Side-chain changes in a minibinder against GlpE

A lone methionine, on a loop amid many arginines, marked the site studied on the thiosulfate sulfurtransferase GlpE from Rhodobacterales. All structures and binding outcomes described here came from computational prediction, and none was measured.

The target sequence was: MTRQRNFPTRRMVLFGGAAALATGVYWWRATPPHYGGAKLTVTQAHEAAAQGDVVLVDIRTPREWMATGVPSGAHPIDMRRDDFLTALAQVAGADKTRPIAVICARGVRSARLSRALTEAGFSNIVDVPEGMLGSAAGPGWLKTGLPVTQVEGGSG

The 64-residue starting binder, which served as the first lead, was: EPIEFTEEEIQWAIQQGDPDMEEEILREGSPESRRRYRRLKRRFYRRYGPPTEEAIEEYYARLA

This is the structural model for those sequences.
């Protein structure tokens, strides 16, 4: 009878139809946490970064960067760094109004970090809730076929 | 093809309650990584309880 209590369970309640099971699994795995600020699709984020309209930051780990590459035009910065804000300022400058788009794997980390940055006084944080791997917001950077850049050794 | 996760990566996944990292470890991890994850999660939850939403928010607030 014991089920996972911290987030939606992967163990589906049996009811009719494979479509119902697939829908439930997709929703659970794919729904990013709430973020009330601006959002972009992966296609919009790619275009905006290419035009210089946002600073796109991949906040995942070096292992994740090596496995998939990083979004083309993105700055890989591991959000776990003690000096994360210093590293962020090095790519975006000290102006907290500069548009910064954050992307992670499936929108969990990026939604939470976007909220925290906004609460810390950044006025133009943009979430990319599709992530690299997809979510309820959309198929994600990789499935959309957007370009990636390979990283060597990972520095973020 | 199985991924060997470091103890640091496993501890991060446990402390944050991140479903992406948990699914990756349980689906793509080596048998040893999966066993280590389950053992460390049980030990952590016994000592500290599962992470609350407030603890997670505090962690992210510290980053920002």
């Amino acid at each position: 009878m014991t089920r996972q209590r911290n987030f939606p369970t992967r163990r589906m309640v049996l009811f009719g139809g494979a479509a119902a099971l697939a829908t439930g699994v997709y929703w659970w795995r794919a729904t990013p946490p709430h973020y009330g600020g601006a959002k972009l699709t992966v296609t919009q984020a790619h275009e905006a970064a290419a035009q210089g309209d946002v600073v796109l930051v991949d906040i995942r780990t070096p292992r994740e960067w090596m496995a998939t590459g990083v979004p083309s035009g993105a700055h890989p910065i591991d959000m776990r760094r003690d000096d994360f804000l210093t590293a962020l300022a090095q790519v975006a400058g000290a102006d907290k109004t500069r548009p910064i788009a954050v992307i992670c794997a499936r929108g969990v980390r990026s939604a939470r970090l976007s909220r925290a940055l906004t609460e810390a006084g950044f006025s133009n944080i943009v979430d990319v809730p599709e992530g690299m791997l997809g979510s309820a917001a959309g198929p994600g950077w990789l499935k959309t076929g957007l370009p990636v850049t390979q990283v060597e050794g990972g520095s973020g | 093809e199985p991924i060997e996760f470091t103890e640091e990566e496993i501890q991060w996944a446990i402390q944050q309650g991140d479903p992406d990292m948990e699914e990756e470890i349980l689906r793509e991890g080596s048998p040893e990584s999966r066993r280590r994850y389950r053992r460390l999660k049980r030990r952590f939850y016994r000592r500290y309880g599962p992470p609350t939403e407030e603890a997670i928010e505090e962690y992210y607030a510290r980053l920002a």

In the first round, the glutamate 9 to arginine variant, modelled with the target, seemed a weaker binder than the current lead. Glu9, on the binder's first helix, had lain against target Arg63 in a salt bridge. The variant could not be placed reliably, plausibly because attraction had become repulsion.

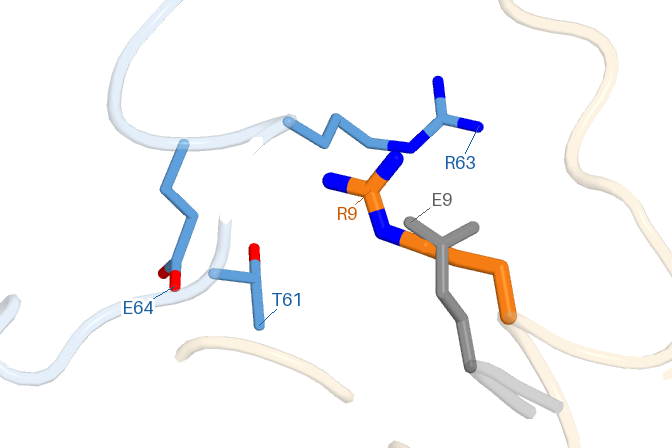
Glutamate 9 (gray) to arginine (orange), overlaid on the lead's pose, with target Thr61, Arg63 and Glu64 (blue). Only one of the repeated predictions is pictured each time, with dashes for its possible hydrogen bonds; the description keeps to bonds found in a majority of the models.

When glycine 17 to serine was paired with glutamate 23 to phenylalanine, predicted binding stayed about level, and the lead was retained. Loop position 17 made no steady target contact in either form. On the second helix, Phe23 gave up a salt bridge to target Arg29 and only grazed Tyr26 and Arg106, suggesting that the bridge was dispensable.

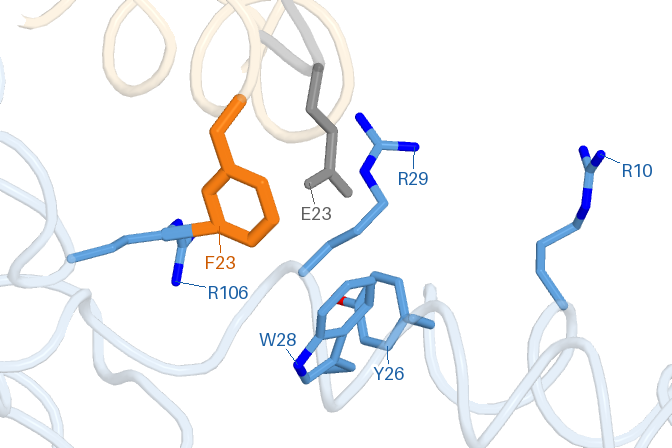
Glutamate 23 to phenylalanine, with target Tyr26, Arg29 and Arg106.

Against the current lead, glutamate 9 to arginine with tyrosine 45 to glutamate was predicted to be worse. Tyr45, on the binder's third helix, had no lasting target contact. No dependable pose emerged, so the added acid apparently could not offset losing the bridge to target Arg63.

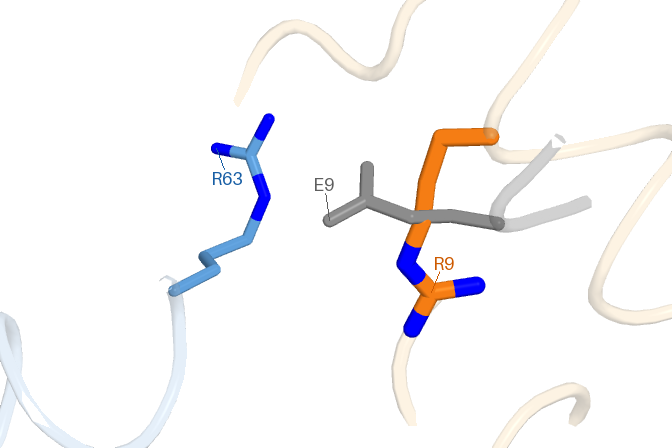
Glutamate 9 to arginine, overlaid on the lead's pose, with target Arg63.

Proline 50 to valine made predicted binding weaker and left the pose uncertain. This binder loop residue had no steady hold on the target, so contacts did not explain the loss. Proline's rigid ring may have helped position the fourth helix.

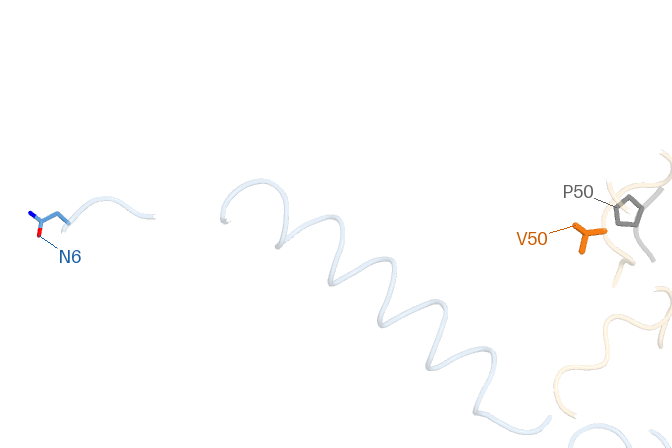
Proline 50 to valine, with target Asn6.

The modelled glutamine 16 to glutamate variant appeared to bind more weakly. Gln16, on the first helix, had only brushed target Arg112, and the variant had no clear placement. An acid might have been expected to suit this basic surface, and the contacts left the result unexplained.

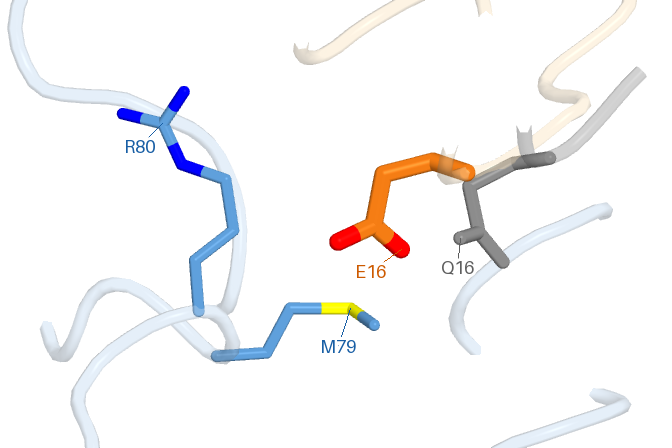
Glutamine 16 to glutamate, overlaid on the lead's pose, with target Met79 and Arg80.

With tryptophan 12 to methionine, computed binding held roughly steady, and the change was not kept. The first-helix tryptophan had rested on target Met79 and Arg80, whereas methionine found no regular partner, and binder Glu9 lost its packing on Arg63. The large ring seemingly contributed little in this pose.

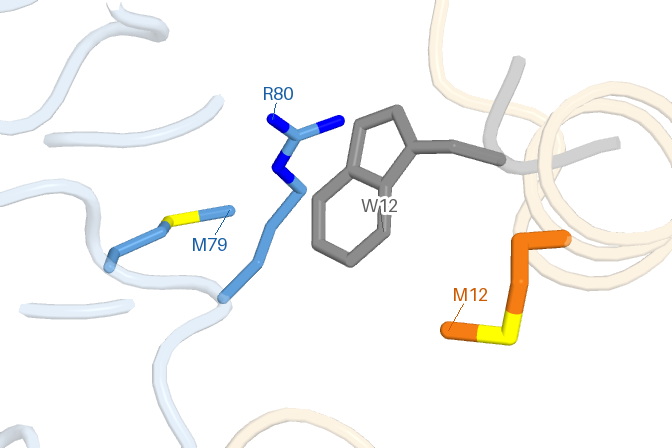
Tryptophan 12 to methionine, with target Met79 and Arg80.

In the seventh round, glutamate 23 to arginine with glutamate 24 to methionine was predicted to be far better than the current lead, and both were carried forward. On the second helix, Met24 packed against target Glu64, where two acids had been neighbours. Position 23 traded its bridge to target Arg29 for packing along Arg106, despite their like charges. Relief of acid repulsion may have helped, but this round could not apportion credit.

The binder also shifted. Its Asp18 and Tyr60 gained packing on target Arg109 and Ala116, respectively, and its Arg62 hydrogen-bonded to the backbone of target Met79. The losses included the bridge from binder Glu53 to target Arg112.

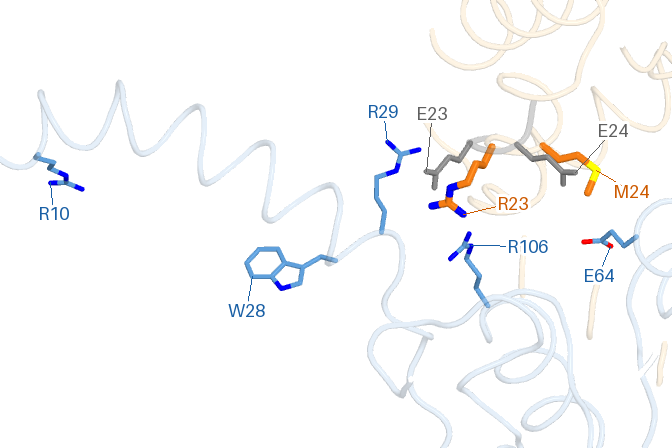
Glutamate 23 to arginine and glutamate 24 to methionine, with target Arg29, Glu64 and Arg106.

Isoleucine 56 to phenylalanine made predicted binding far weaker than that of the new lead. Ile56, on the fourth helix, had nestled against target Arg112. The variant found no convincing pose, perhaps because the rigid ring did not fit there.

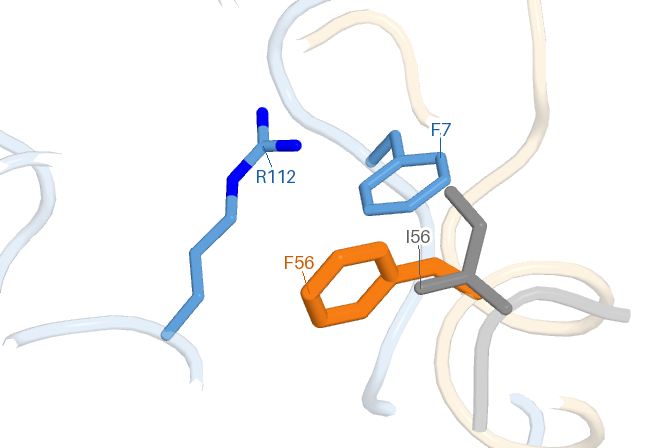
Isoleucine 56 to phenylalanine, with target Phe7 and Arg112.

Modelled in the complex, the isoleucine 3 to tyrosine variant seemed a much weaker binder. Ile3, in the binder's opening loop, had leaned on target Arg63. Tyrosine left the placement unresolved, suggesting that a compact aliphatic group suited that arginine better.

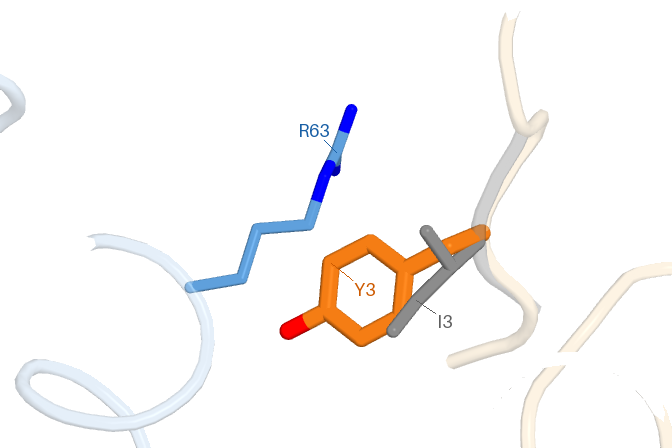
Isoleucine 3 to tyrosine, overlaid on the lead's pose, with target Arg63.

With glutamate 57 to arginine, predicted binding rose sharply, and this variant became the current lead. Glu57, on the fourth helix, had bridged to target Arg115 at the start but by now lacked a steady partner. Arg57 packed against Arg115, as arginines can do through their flat ends and long stems despite repulsion. Binder Leu63 gained packing on target Met79, and binder Ala64 on Ala116 and Leu117, while a few contacts, including the Arg62 hydrogen bond, lapsed. Better seating of the binder's tail may have contributed.

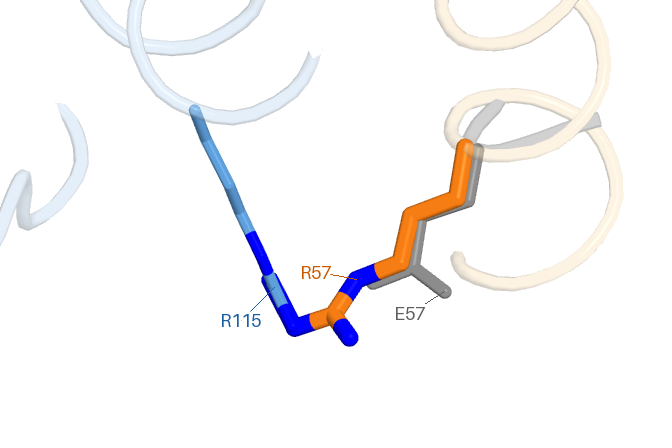
Glutamate 57 to arginine, with target Arg115.

Compared with that lead, returning arginine 23 to glutamate was computed to be far worse. Glu23 formed a salt bridge with target Arg106 and a hydrogen bond with Tyr26, but the pose moved and binder Gln16 lost a backbone hydrogen bond with target Arg112. This isolated the value of Arg23, which perhaps lay in the overall placement it supported.

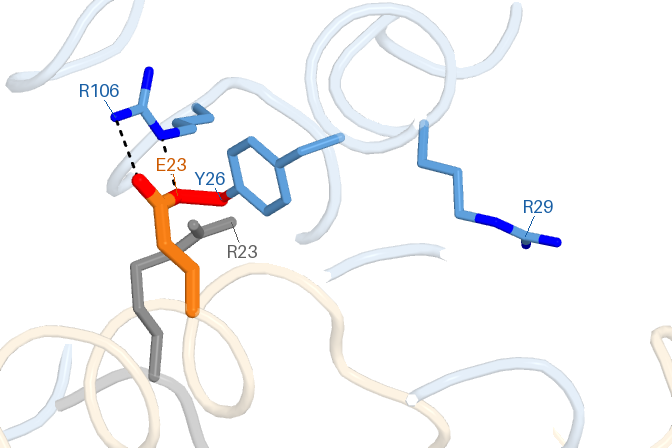
Arginine 23 to glutamate, with target Tyr26, Arg29 and Arg106.

Phenylalanine 5 to tyrosine together with arginine 57 to glutamate made modelled binding much weaker. Loop residue 5 still touched target Arg63, and Glu57 bridged to Arg115, but binder Asp20 lost its hydrogen bond to the backbone of target Arg106. Judging by the tenth round, the reversal at 57 could have sufficed, leaving the tyrosine's effect unknown.

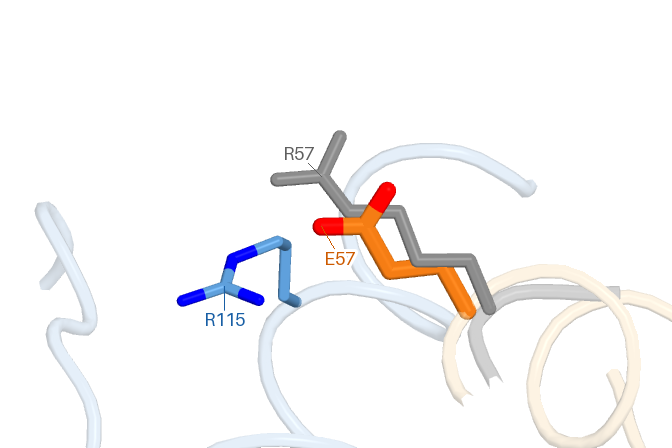
Arginine 57 to glutamate, with target Arg115.

The variant combining isoleucine 56 to aspartate with tyrosine 60 to leucine appeared a far weaker binder when modelled. Both original fourth-helix residues had pressed on target Arg112, with Tyr60 also covering Met79 and Leu113. The smaller replacements yielded no reliable complex, plausibly through lost nonpolar surface, though neither could be blamed alone.

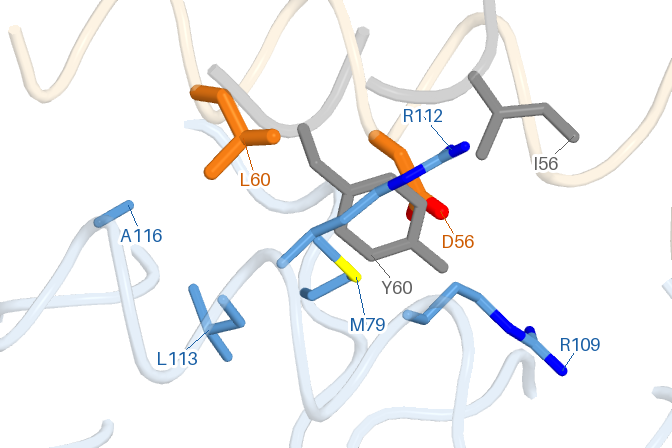
Isoleucine 56 to aspartate and tyrosine 60 to leucine, with target Met79, Arg112 and Leu113.

On changing proline 19 to leucine, predicted binding fell steeply and the pose became doubtful. Pro19 had opened the binder's second helix and sat against target Val108. Leucine is also nonpolar, so the ring's compact shape or backbone restraint probably mattered.

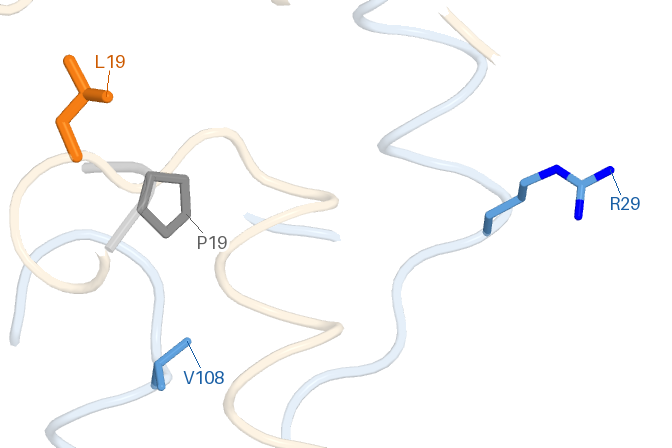
Proline 19 to leucine, with target Arg29 and Val108.

Relative to the current lead, glutamine 16 to leucine with tyrosine 60 to phenylalanine was predicted to be much worse. Phe60 kept the tyrosine's partners, and both new residues reached target Arg109. However, the binder shifted, losing the backbone hydrogen bonds from its positions 16 and 20 to target Arg112 and Arg106, respectively. The added packing apparently did not compensate, and the two changes could not be separated.

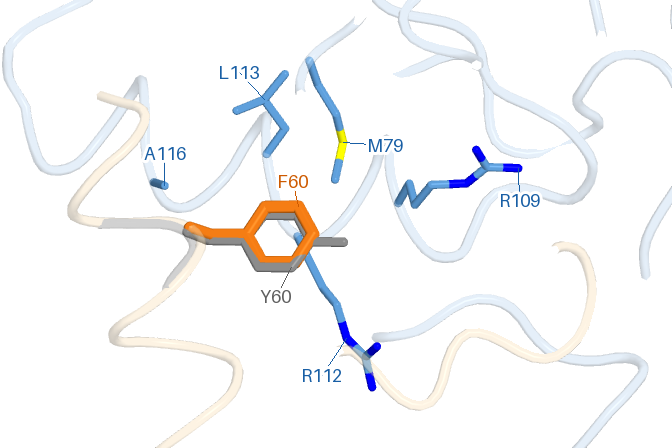
Tyrosine 60 to phenylalanine, with target Met79, Arg109, Arg112 and Leu113.

Glutamate 9 to arginine, now applied to the current lead, made predicted binding far weaker. It again removed the salt bridge to target Arg63 and left no trustworthy pose, consistent with a continuing need for opposite charges there.

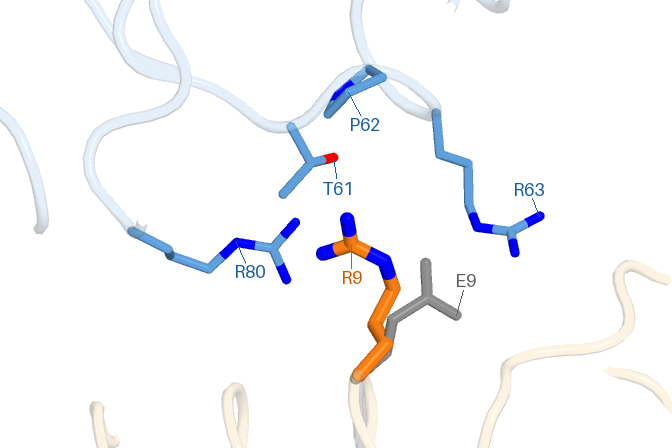
Glutamate 9 to arginine, overlaid on the lead's pose, with target Thr61, Arg63 and Arg80.

The phenylalanine 5 to glutamine variant looked a much weaker binder in the model. The ring in the binder's opening loop had lain against target Arg63, which glutamine scarcely reached. A broad aromatic face probably offered the arginine more than a flexible amide could.

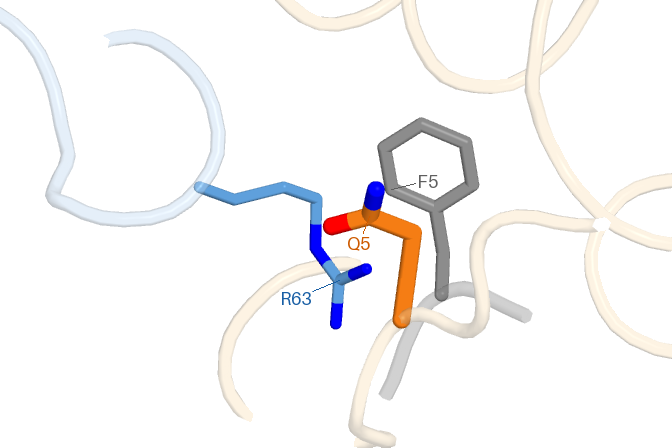
Phenylalanine 5 to glutamine, with target Arg63.

With isoleucine 56 to lysine and arginine 57 to glutamate, computed binding dropped greatly. Lys56 put a positive charge beside target Arg112 in place of packing, Glu57 only skimmed Arg112 and Arg115, and binder Gln16 lost its backbone hydrogen bond. Because Arg57 was removed too, the lysine's own cost remained uncertain.

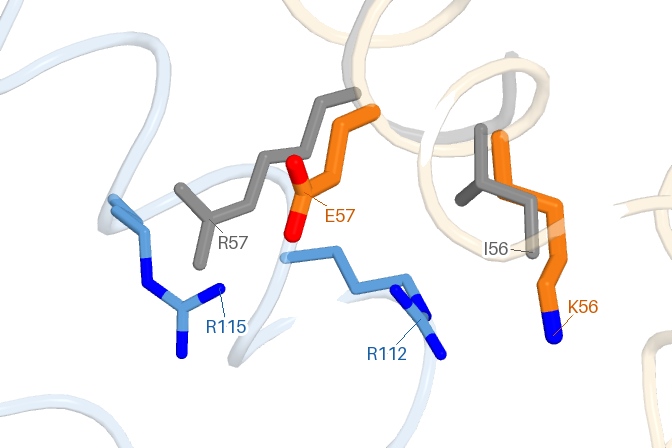
Isoleucine 56 to lysine and arginine 57 to glutamate, with target Arg112 and Arg115.

Set against the current lead, methionine 24 to glutamine was predicted to be better, and it was kept. Gln24 preserved the packing on target Glu64 and added a hydrogen bond to it, although binder Leu63 lost its packing on target Met79. A neutral hydrogen-bond donor plausibly suited the carboxylate better than methionine had.

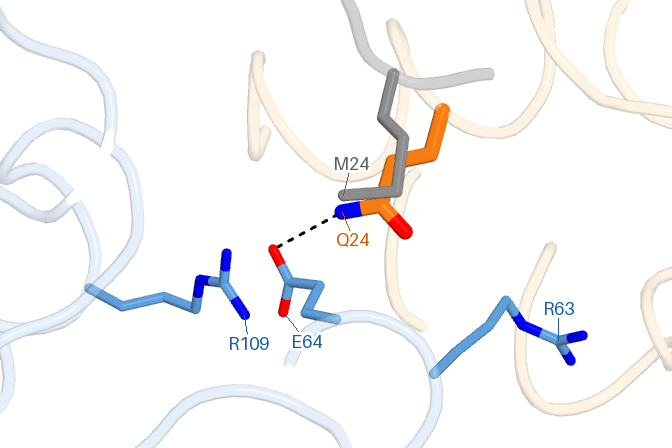
Methionine 24 to glutamine, with target Arg63, Glu64 and Arg109.

This variant, differing from the start by Arg23, Gln24 and Arg57, ranked highest in the series. Its interface was modelled with confidence, and its predicted binding was far better than that of the starting design.

Its sequence was: EPIEFTEEEIQWAIQQGDPDMERQILREGSPESRRRYRRLKRRFYRRYGPPTEEAIREYYARLA

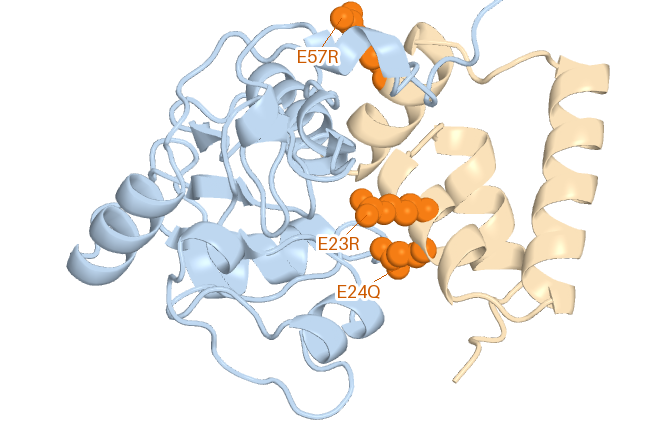
The whole final complex, with the target pale blue, the binder pale orange and side chains differing from the start as orange spheres.

Overall, the predictions favored a binder that surrounded target Arg63 with an aliphatic residue at position 3, an aromatic ring at 5 and an acid at 9. They favored proline at 19 against target Val108, a neutral hydrogen-bond donor at 24 facing Glu64, and isoleucine at 56 against Arg112. Binder Gln16 and Tyr60 also appeared worth keeping, although Tyr60 was changed only in pairs. At 23 and 57, arginines beside target Arg106 and Arg115 were preferred to glutamates, even where those could form salt bridges. The predictions argued against a positive charge at 9, aromatic bulk at 3 or 56, replacing the prolines at 19 and 50, and adding acids simply because the site was rich in arginine.